Substitutions in a minibinder against RuvC

The target is the crossover junction endodeoxyribonuclease RuvC from the Parcubacteria group.

Target sequence: MIILGIDPGSTRAGYGIIDFGPGIPRFVDGGIIKVSSQEKNIRLVELEEQFKKILRNRHLDAAGIERLYFVKNLKTGLEVAQSRGVLILCLSKKKIPLYEWTPSEVKQAVTGYGSADKKSVEKMIRVILKIEDLKQPDDVYDALAVALVTGYTILNPKLQITNFK

Starting binder, the first template: RRRRRRRDDDDDDEEERRQRREALISILENLIEFLIRILRDGDVKDEEDRKEIRMFIRRMIKSIKELRAQ

Backbone model:
């Protein structure tokens, strides 16, 4: 079972992919989608194009995405929402089941503490996935955490979380 | 205040919060079981790493108790 996790942002998004095969969840891939155009509408096109490349060559059983929650800056919040919309549309067109998690829920699920710092999340992801040498931005570890939470949710059929489907 | 008892939004919000708490508890239980298994199976040999894993397990157990108390 191959699960994609996404940590969306206005000018970059983190992604991570985990294989929930028999035994231990395994790291498959992770990275940053960077967009650079000075025009917001063109950044959304760049985002779609890069994300489609990530999806095109992969079989994915589901995806998790970080929920937009407690934005301090309205303009930034609106830009992140637009970026999230593009990512959600791409996943929906490929009929990939989508699950949504707040940053606090992800941190609490992975570390036991909803206001955990980035180092604690990173440490836990490294331990769980046995990835000692991954030198990536925090966004990648956050995306892997979203994928991990999503995969364990799917493995429990008693849960009734039916986000975007 | 005329729609308080009949507001679907308030009932849906409460049910959503309950469902998400149950999801978090379930995920934490799965991760605790997984972490205990990798400690027992010898998959983690470094003693400092084993100590940190035990610390995470204790935090997760505390988190489950807090979620259930809500």

All structures and outcomes are computed, not measured, with each effect reflecting how a model rates the predicted interface.

The first mutant changes S to L at position 26 and I to L at position 27, and scores far below the template. In the binder's first helix, S26 hydrogen bonds to target N156, while I27 rests on target W101 and A109. Leucine cannot make that side-chain hydrogen bond, but the model cannot place this mutant reliably, so the cause is uncertain.

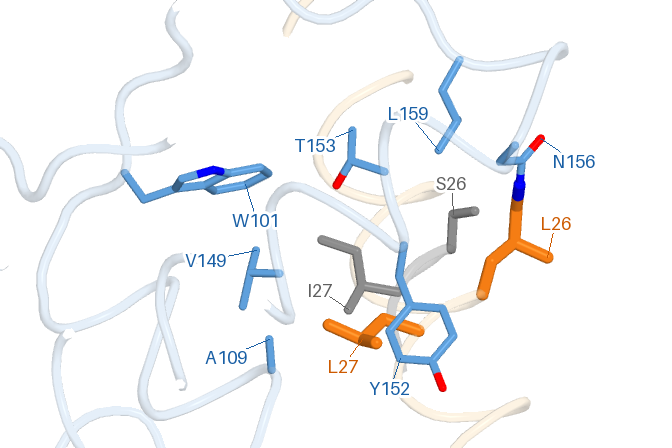
S to L at position 26 and I to L at position 27 near target W101, A109 and N156, with old side chains gray, new ones orange and target residues blue. Only one of the repeated predictions is pictured each time, with dashes for its possible hydrogen bonds; some don't hold up in repeat predictions, and the text doesn't count them.

With E to M at position 22 and L to A at position 35, the binder is predicted to bind much more weakly. Both sit in the first helix. Residue 22 only grazes target L159 in either form, whereas L35 lies against target M124 and alanine loses that contact. The missing hydrophobic packing is the likelier cause, though neither substitution is tested alone.

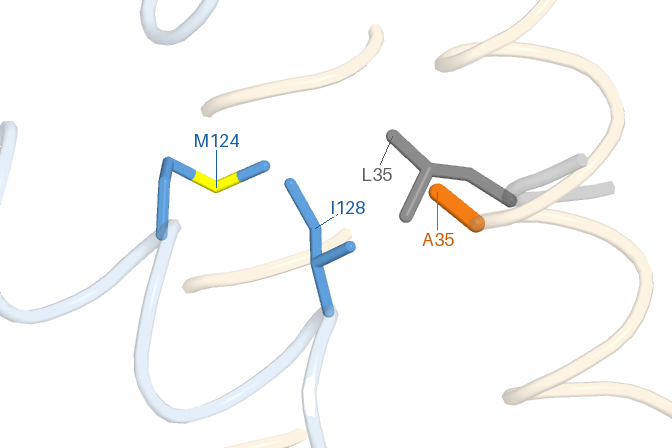
L to A at position 35, beside target M124 and I128.

Changing F to M at position 56 gives what is expected to be a weaker binder. This second-helix residue still meets target K123 and M124, but binder I53 loses target V127 and binder F34 loses target P25. Despite some new contacts elsewhere, flexible methionine may support this region less well than a rigid aromatic ring.

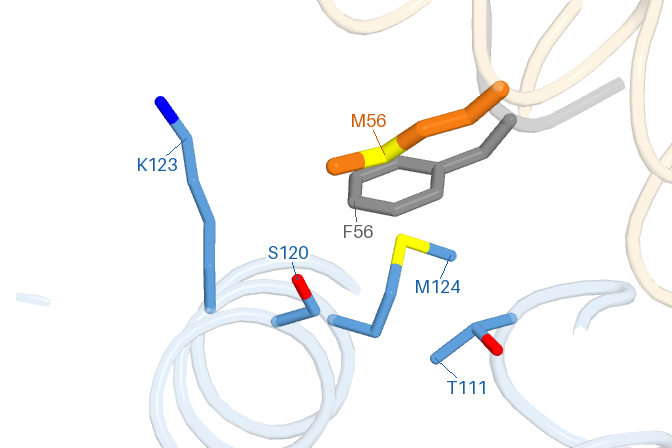
F to M at position 56, among target T111, S120, K123 and M124.

The substitution M to L at position 60 makes binding far less likely, by the model. M60 reaches from the second helix to target T111 and M124, and the leucine mutant has no dependable bound arrangement. Since both residues are hydrophobic, shape probably matters, with the long, unbranched methionine fitting where a branched chain does not.

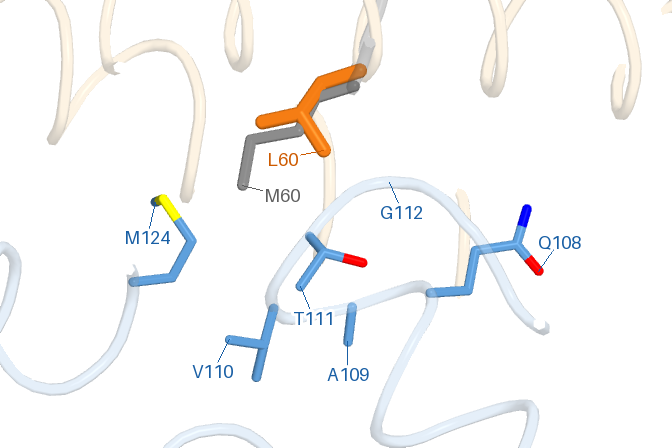
M to L at position 60, with target V110, T111, G112 and M124.

A mutant carrying R to L at position 6 and R to E at position 37 scores above the template and replaces it. Neither position, in the N-terminal loop and first helix respectively, has a lasting target contact before or after. Elsewhere, binder L31 gains target I128 and L148, and binder I38 gains target V127. The benefit seems indirect and cannot be assigned to either substitution.

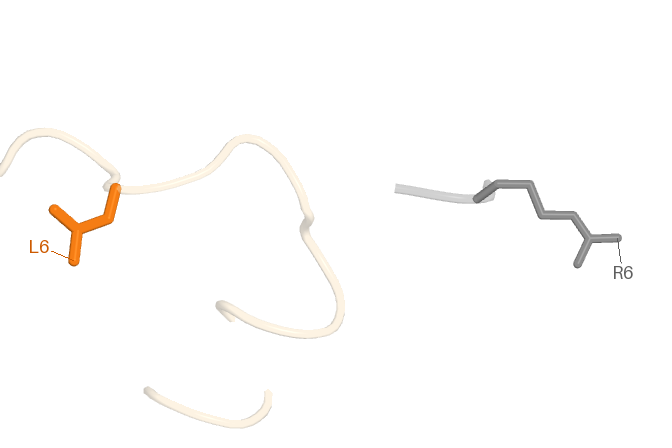
R to L at position 6, with the old binder overlaid on the new pose and no target residue near enough to draw.

Combining S to L at position 26 with D to L at position 43 is predicted to weaken binding greatly. Binder S26 gives up its hydrogen bond to target N156, and D43, in the loop between the binder's helices, gives up its salt bridge to target K130. The leucines still touch those residues, which suggests that nonpolar contact is a poor replacement for at least one polar pairing.

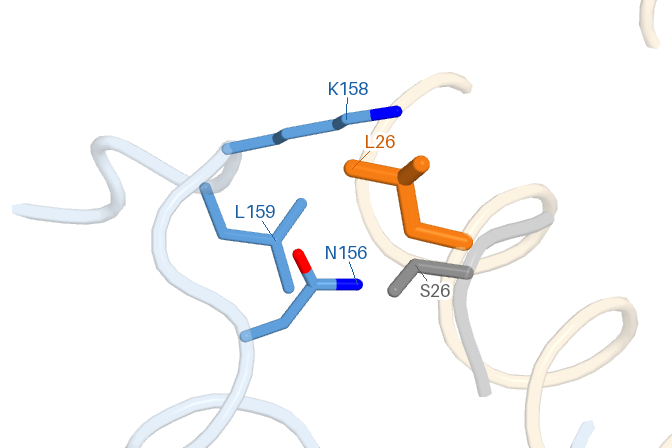
S to L at position 26, next to target N156, K158 and L159.

The pair R to L at position 59 and M to Y at position 60 scores far below the template. Binder residue 59 only brushes the target either way. Y60 keeps methionine's contacts with target V110 and T111 and adds a hydrogen bond to the V110 backbone, yet binder N30, L31 and I38 each lose packing. The bulkier ring may unsettle the neighboring helix.

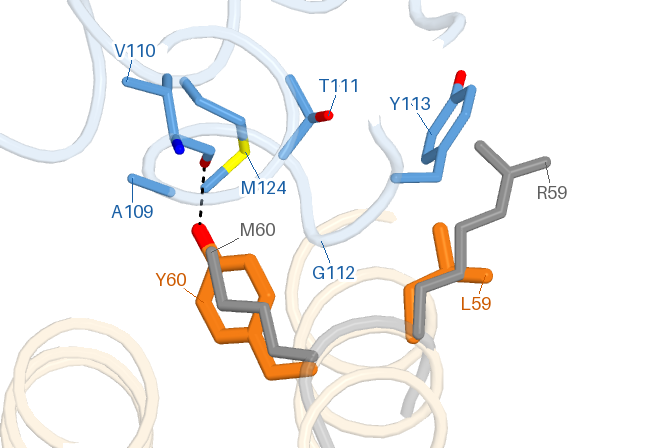
R to L at position 59 and M to Y at position 60, near target V110, T111, G112 and Y113.

A much weaker binder is expected from L to A at position 31 together with D to N at position 43. Binder L31 spans target I128, L148 and Y152, of which alanine reaches only Y152. Binder N43 hydrogen bonds to target K130 but lacks the charge for a salt bridge. Either the underfilled hydrophobic patch or the lost charge pair could be responsible.

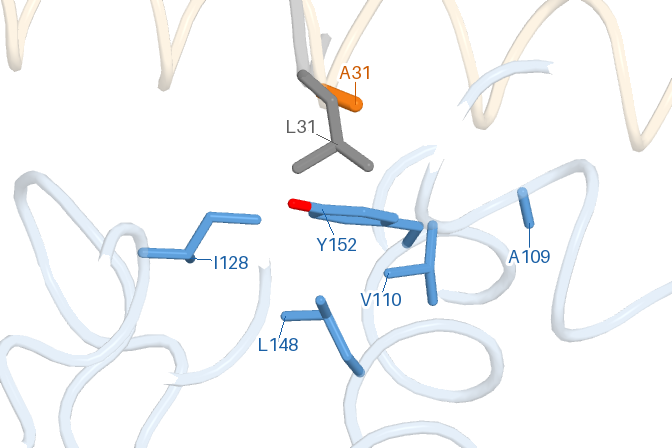
L to A at position 31, facing target I128, L148 and Y152.

When I to V at position 27 accompanies L to F at position 28, the model finds binding far less likely. In the template, I27 contacts target A109, V149 and Y152, and L28 also covers A109. Phenylalanine could crowd this surface, but there is no trustworthy placement of the mutant to confirm that.

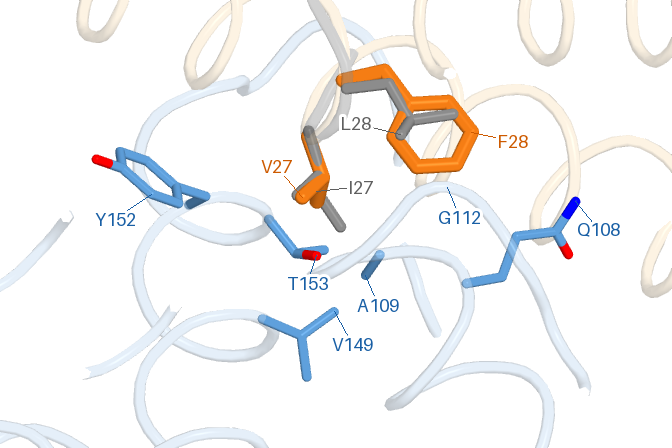
I to V at position 27 and L to F at position 28, around target Q108, A109, V149 and Y152.

The mutant with Q to L at position 19 and M to L at position 60 scores far below the template. Binder Q19 only skims target L159, Q160 and I161, while binder M60 sits on target V110 and T111. The model cannot dock this mutant with confidence, just as with L60 alone, so losing methionine is probably explanation enough.

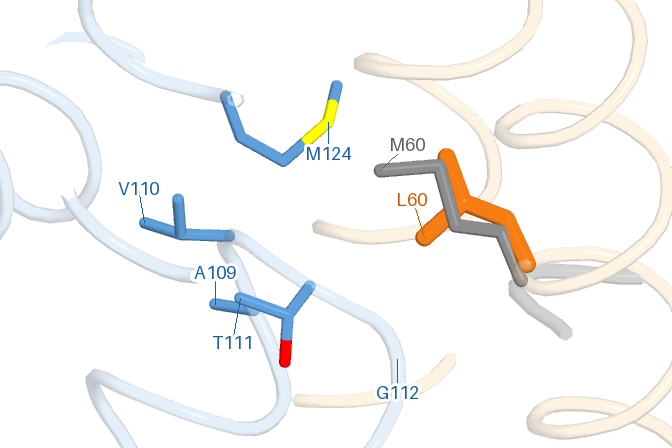
M to L at position 60, close to target V110, T111 and M124.

Substituting L to K at position 28 and F to Q at position 34 yields a design predicted to bind more weakly. Binder K28 retains target A109 and adds Q108. Further along the first helix, Q34 hydrogen bonds to target Y152 but leaves target I24 and P25, and binder L31 loses target L148 and Y152. The new bond may not repay the lost hydrophobic cover, although the lysine could also contribute.

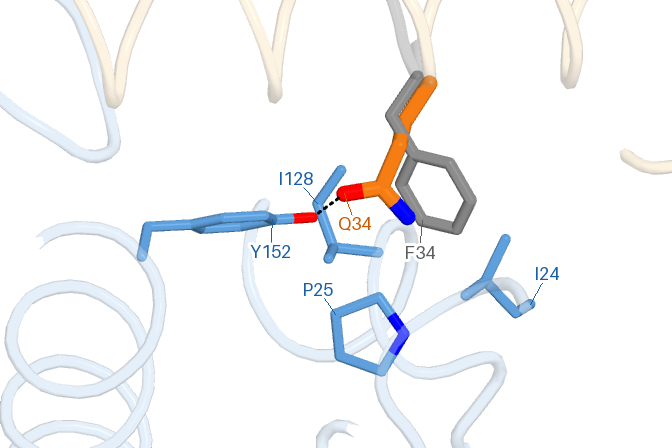
F to Q at position 34, among target I24, P25, I128 and Y152.

On its own, L to I at position 28 scores about level with the template, which is retained. Isoleucine stays on target A109 and also reaches Q108, while binder I27 slips off A109 and binder M60 off target V110. The site appears to accept either of these equally sized aliphatic residues.

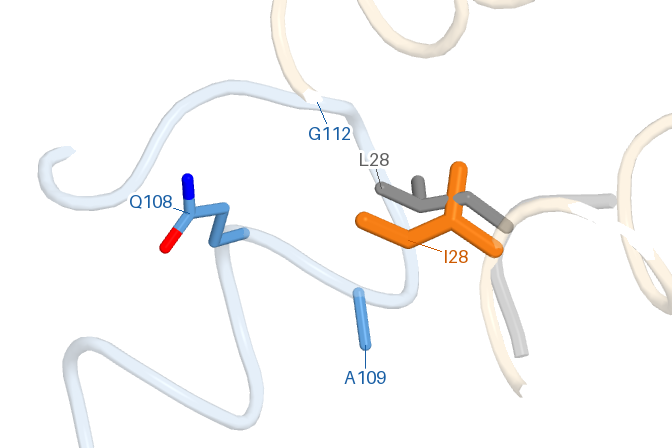
L to I at position 28, beside target Q108, A109 and G112.

With D to F at position 12, the mutant is predicted to bind more tightly and becomes the template. D12, in the binder's N-terminal loop, has no stable partner on the target, whereas F12 lies against target R67 and T102. Binder R20 also no longer sits close to the like charge of R67. Aromatic rings pack well on arginine, so added contact and reduced repulsion may both help.

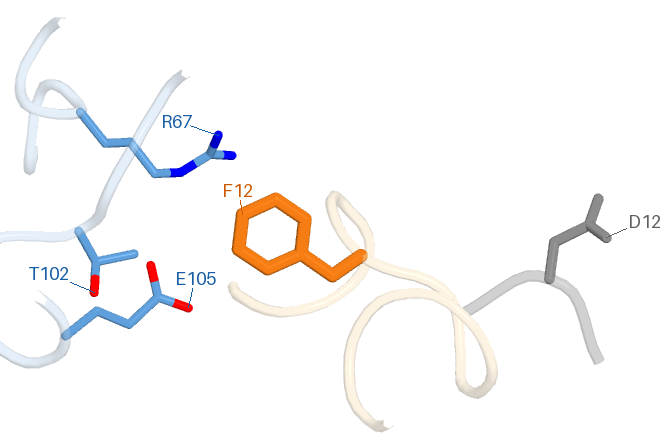
D to F at position 12 near target R67, T102 and E105, with the old binder overlaid on the new pose.

Pairing A to L at position 23 with F to L at position 56 is expected to give a much weaker binder. In the first helix, L23 adds target W101 and T153 to alanine's contacts. Binder L56 keeps target M124 but loses T111 and S120. Removing the ring plausibly hurts, as it does with M56, though extra bulk at position 23 may share the blame.

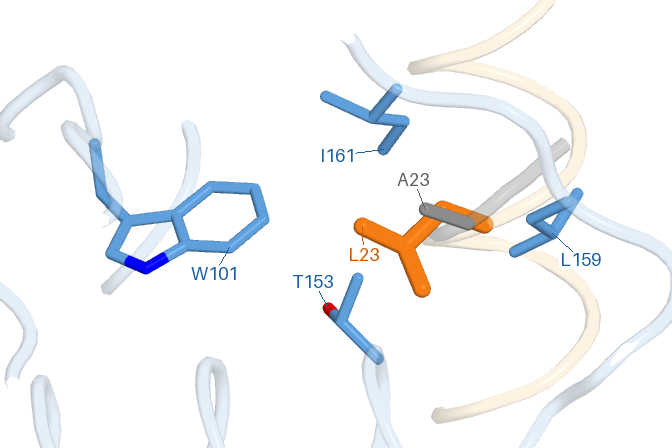
A to L at position 23, among target W101, T153, L159 and I161.

The combination of A to E at position 23 and L to I at position 28 scores below the template. Binder E23 holds target L159 but loses I161, and binder Q19 loses a hydrogen bond to the backbone of target Q160. Binder I28 still covers target A109 and is neutral alone in an earlier template, so the charged glutamate among hydrophobic neighbors is the likelier problem.

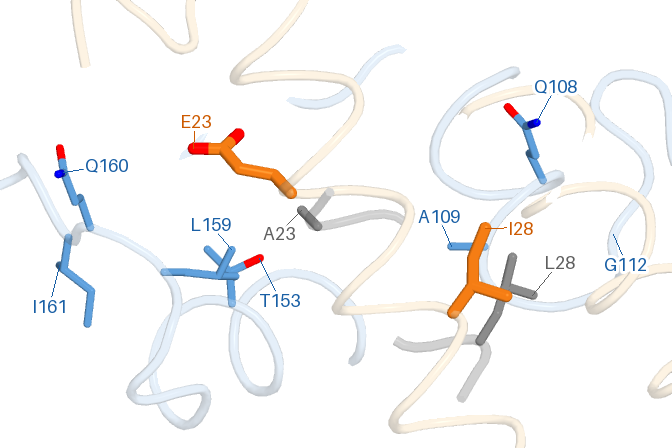
A to E at position 23 and L to I at position 28, with target A109, L159, Q160 and I161.

Tighter binding is predicted for I to T at position 27 with F to I at position 34, and both pass into the template. Binder T27, branched like isoleucine, keeps target A109, V149 and Y152. Binder I34 adds target P25 to I24 and I128. Meanwhile binder A23 trades target L159 and I161 for T153, and binder Q19 hydrogen bonds to the I161 backbone. The first helix may seat better, but the two substitutions' shares are unknown.

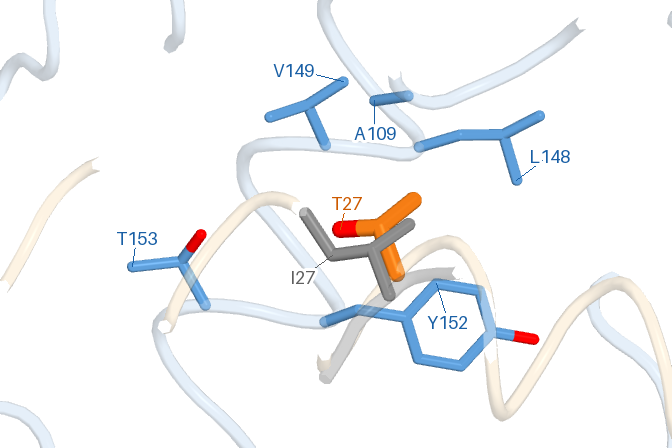
I to T at position 27, facing target A109, V149 and Y152.

Introducing D to V at position 9 and N to R at position 30 leaves predicted binding essentially unchanged, and neither is kept. V9, in the binder's loop, makes only glancing contact with target Y69, and binder R30 leans on target Y152 as asparagine does. A new salt bridge between binder E16 and target K165 may be offset by packing lost at binder I34 and M60.

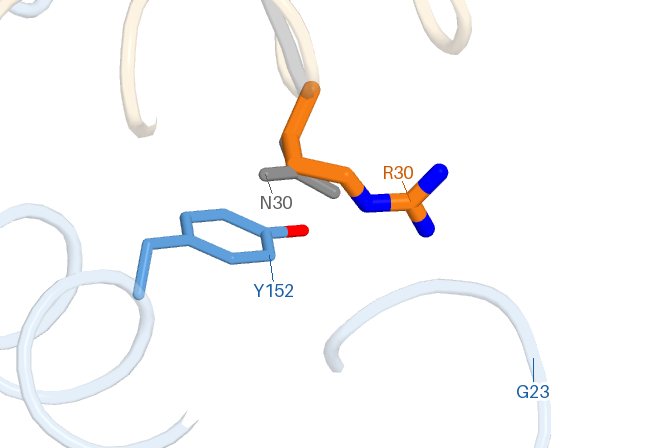
N to R at position 30, near target G23 and Y152.

The substitution I to H at position 34 scores about the same as the template, so isoleucine stays. Histidine keeps target I24 and I128, loses P25 and hydrogen bonds to the I128 backbone. Some polarity seems acceptable here when the side chain still covers both target isoleucines.

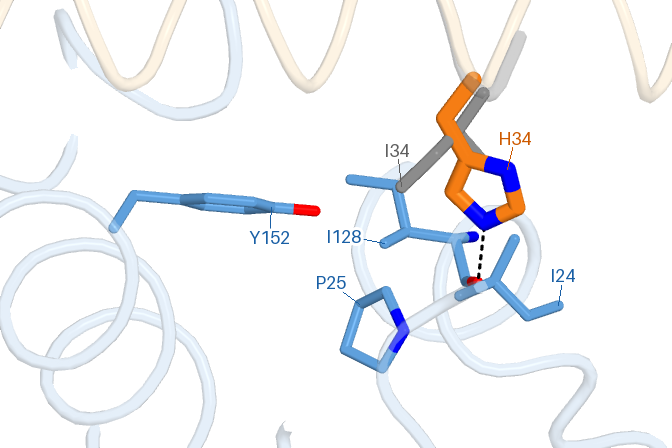
I to H at position 34, with target I24, P25, I128 and Y152.

The best design carries R to L at position 6, D to F at position 12, I to T at position 27, F to I at position 34 and R to E at position 37. It scores far above the starting binder, and its interface is predicted with confidence.

Final sequence: RRRRRLRDDDDFDEEERRQRREALISTLENLIEILIEILRDGDVKDEEDRKEIRMFIRRMIKSIKELRAQ

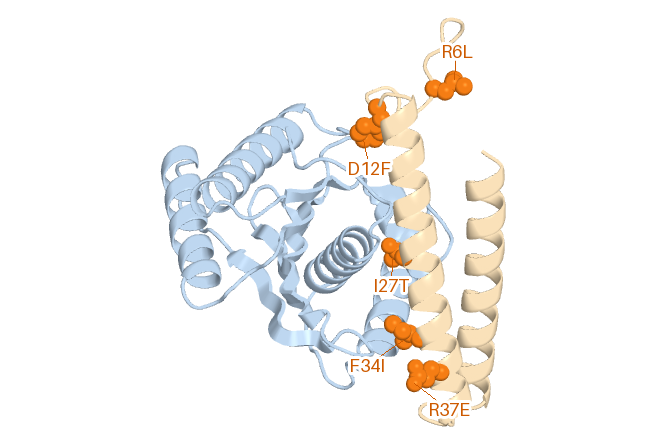
The whole final complex, with the target pale blue, the binder pale orange and side chains that differ from the start as orange spheres.

Against this target, the predictions favor two helices presenting a closely fitted hydrophobic face. The clearest preferences are in the binder's second helix: methionine at position 60 against target T111 and M124, and phenylalanine at position 56 against target S120 and M124. In the first helix, paired substitutions suggest keeping leucine at position 31, on target I128 and Y152, and at position 35, on target M124. Binder position 23 does best as a small alanine, position 28 accepts leucine or isoleucine, and threonine at position 27 works alongside isoleucine or histidine at position 34. A loop phenylalanine at position 12 extends the interface to target R67 and T102.

Around that face, the predictions favor polar partners: binder S26 for target N156, and binder D43 for target K130. The best design also retains salt bridges from binder R20 and E52 to target E105 and K123 respectively, though no mutant tests them. The model disfavors leucine at position 60 and methionine at position 56. On the less direct evidence of paired substitutions, it also disfavors tyrosine at 60, alanine at 31 or 35, a large or charged residue at 23, and leucine in place of the polar residues at 26 and 43.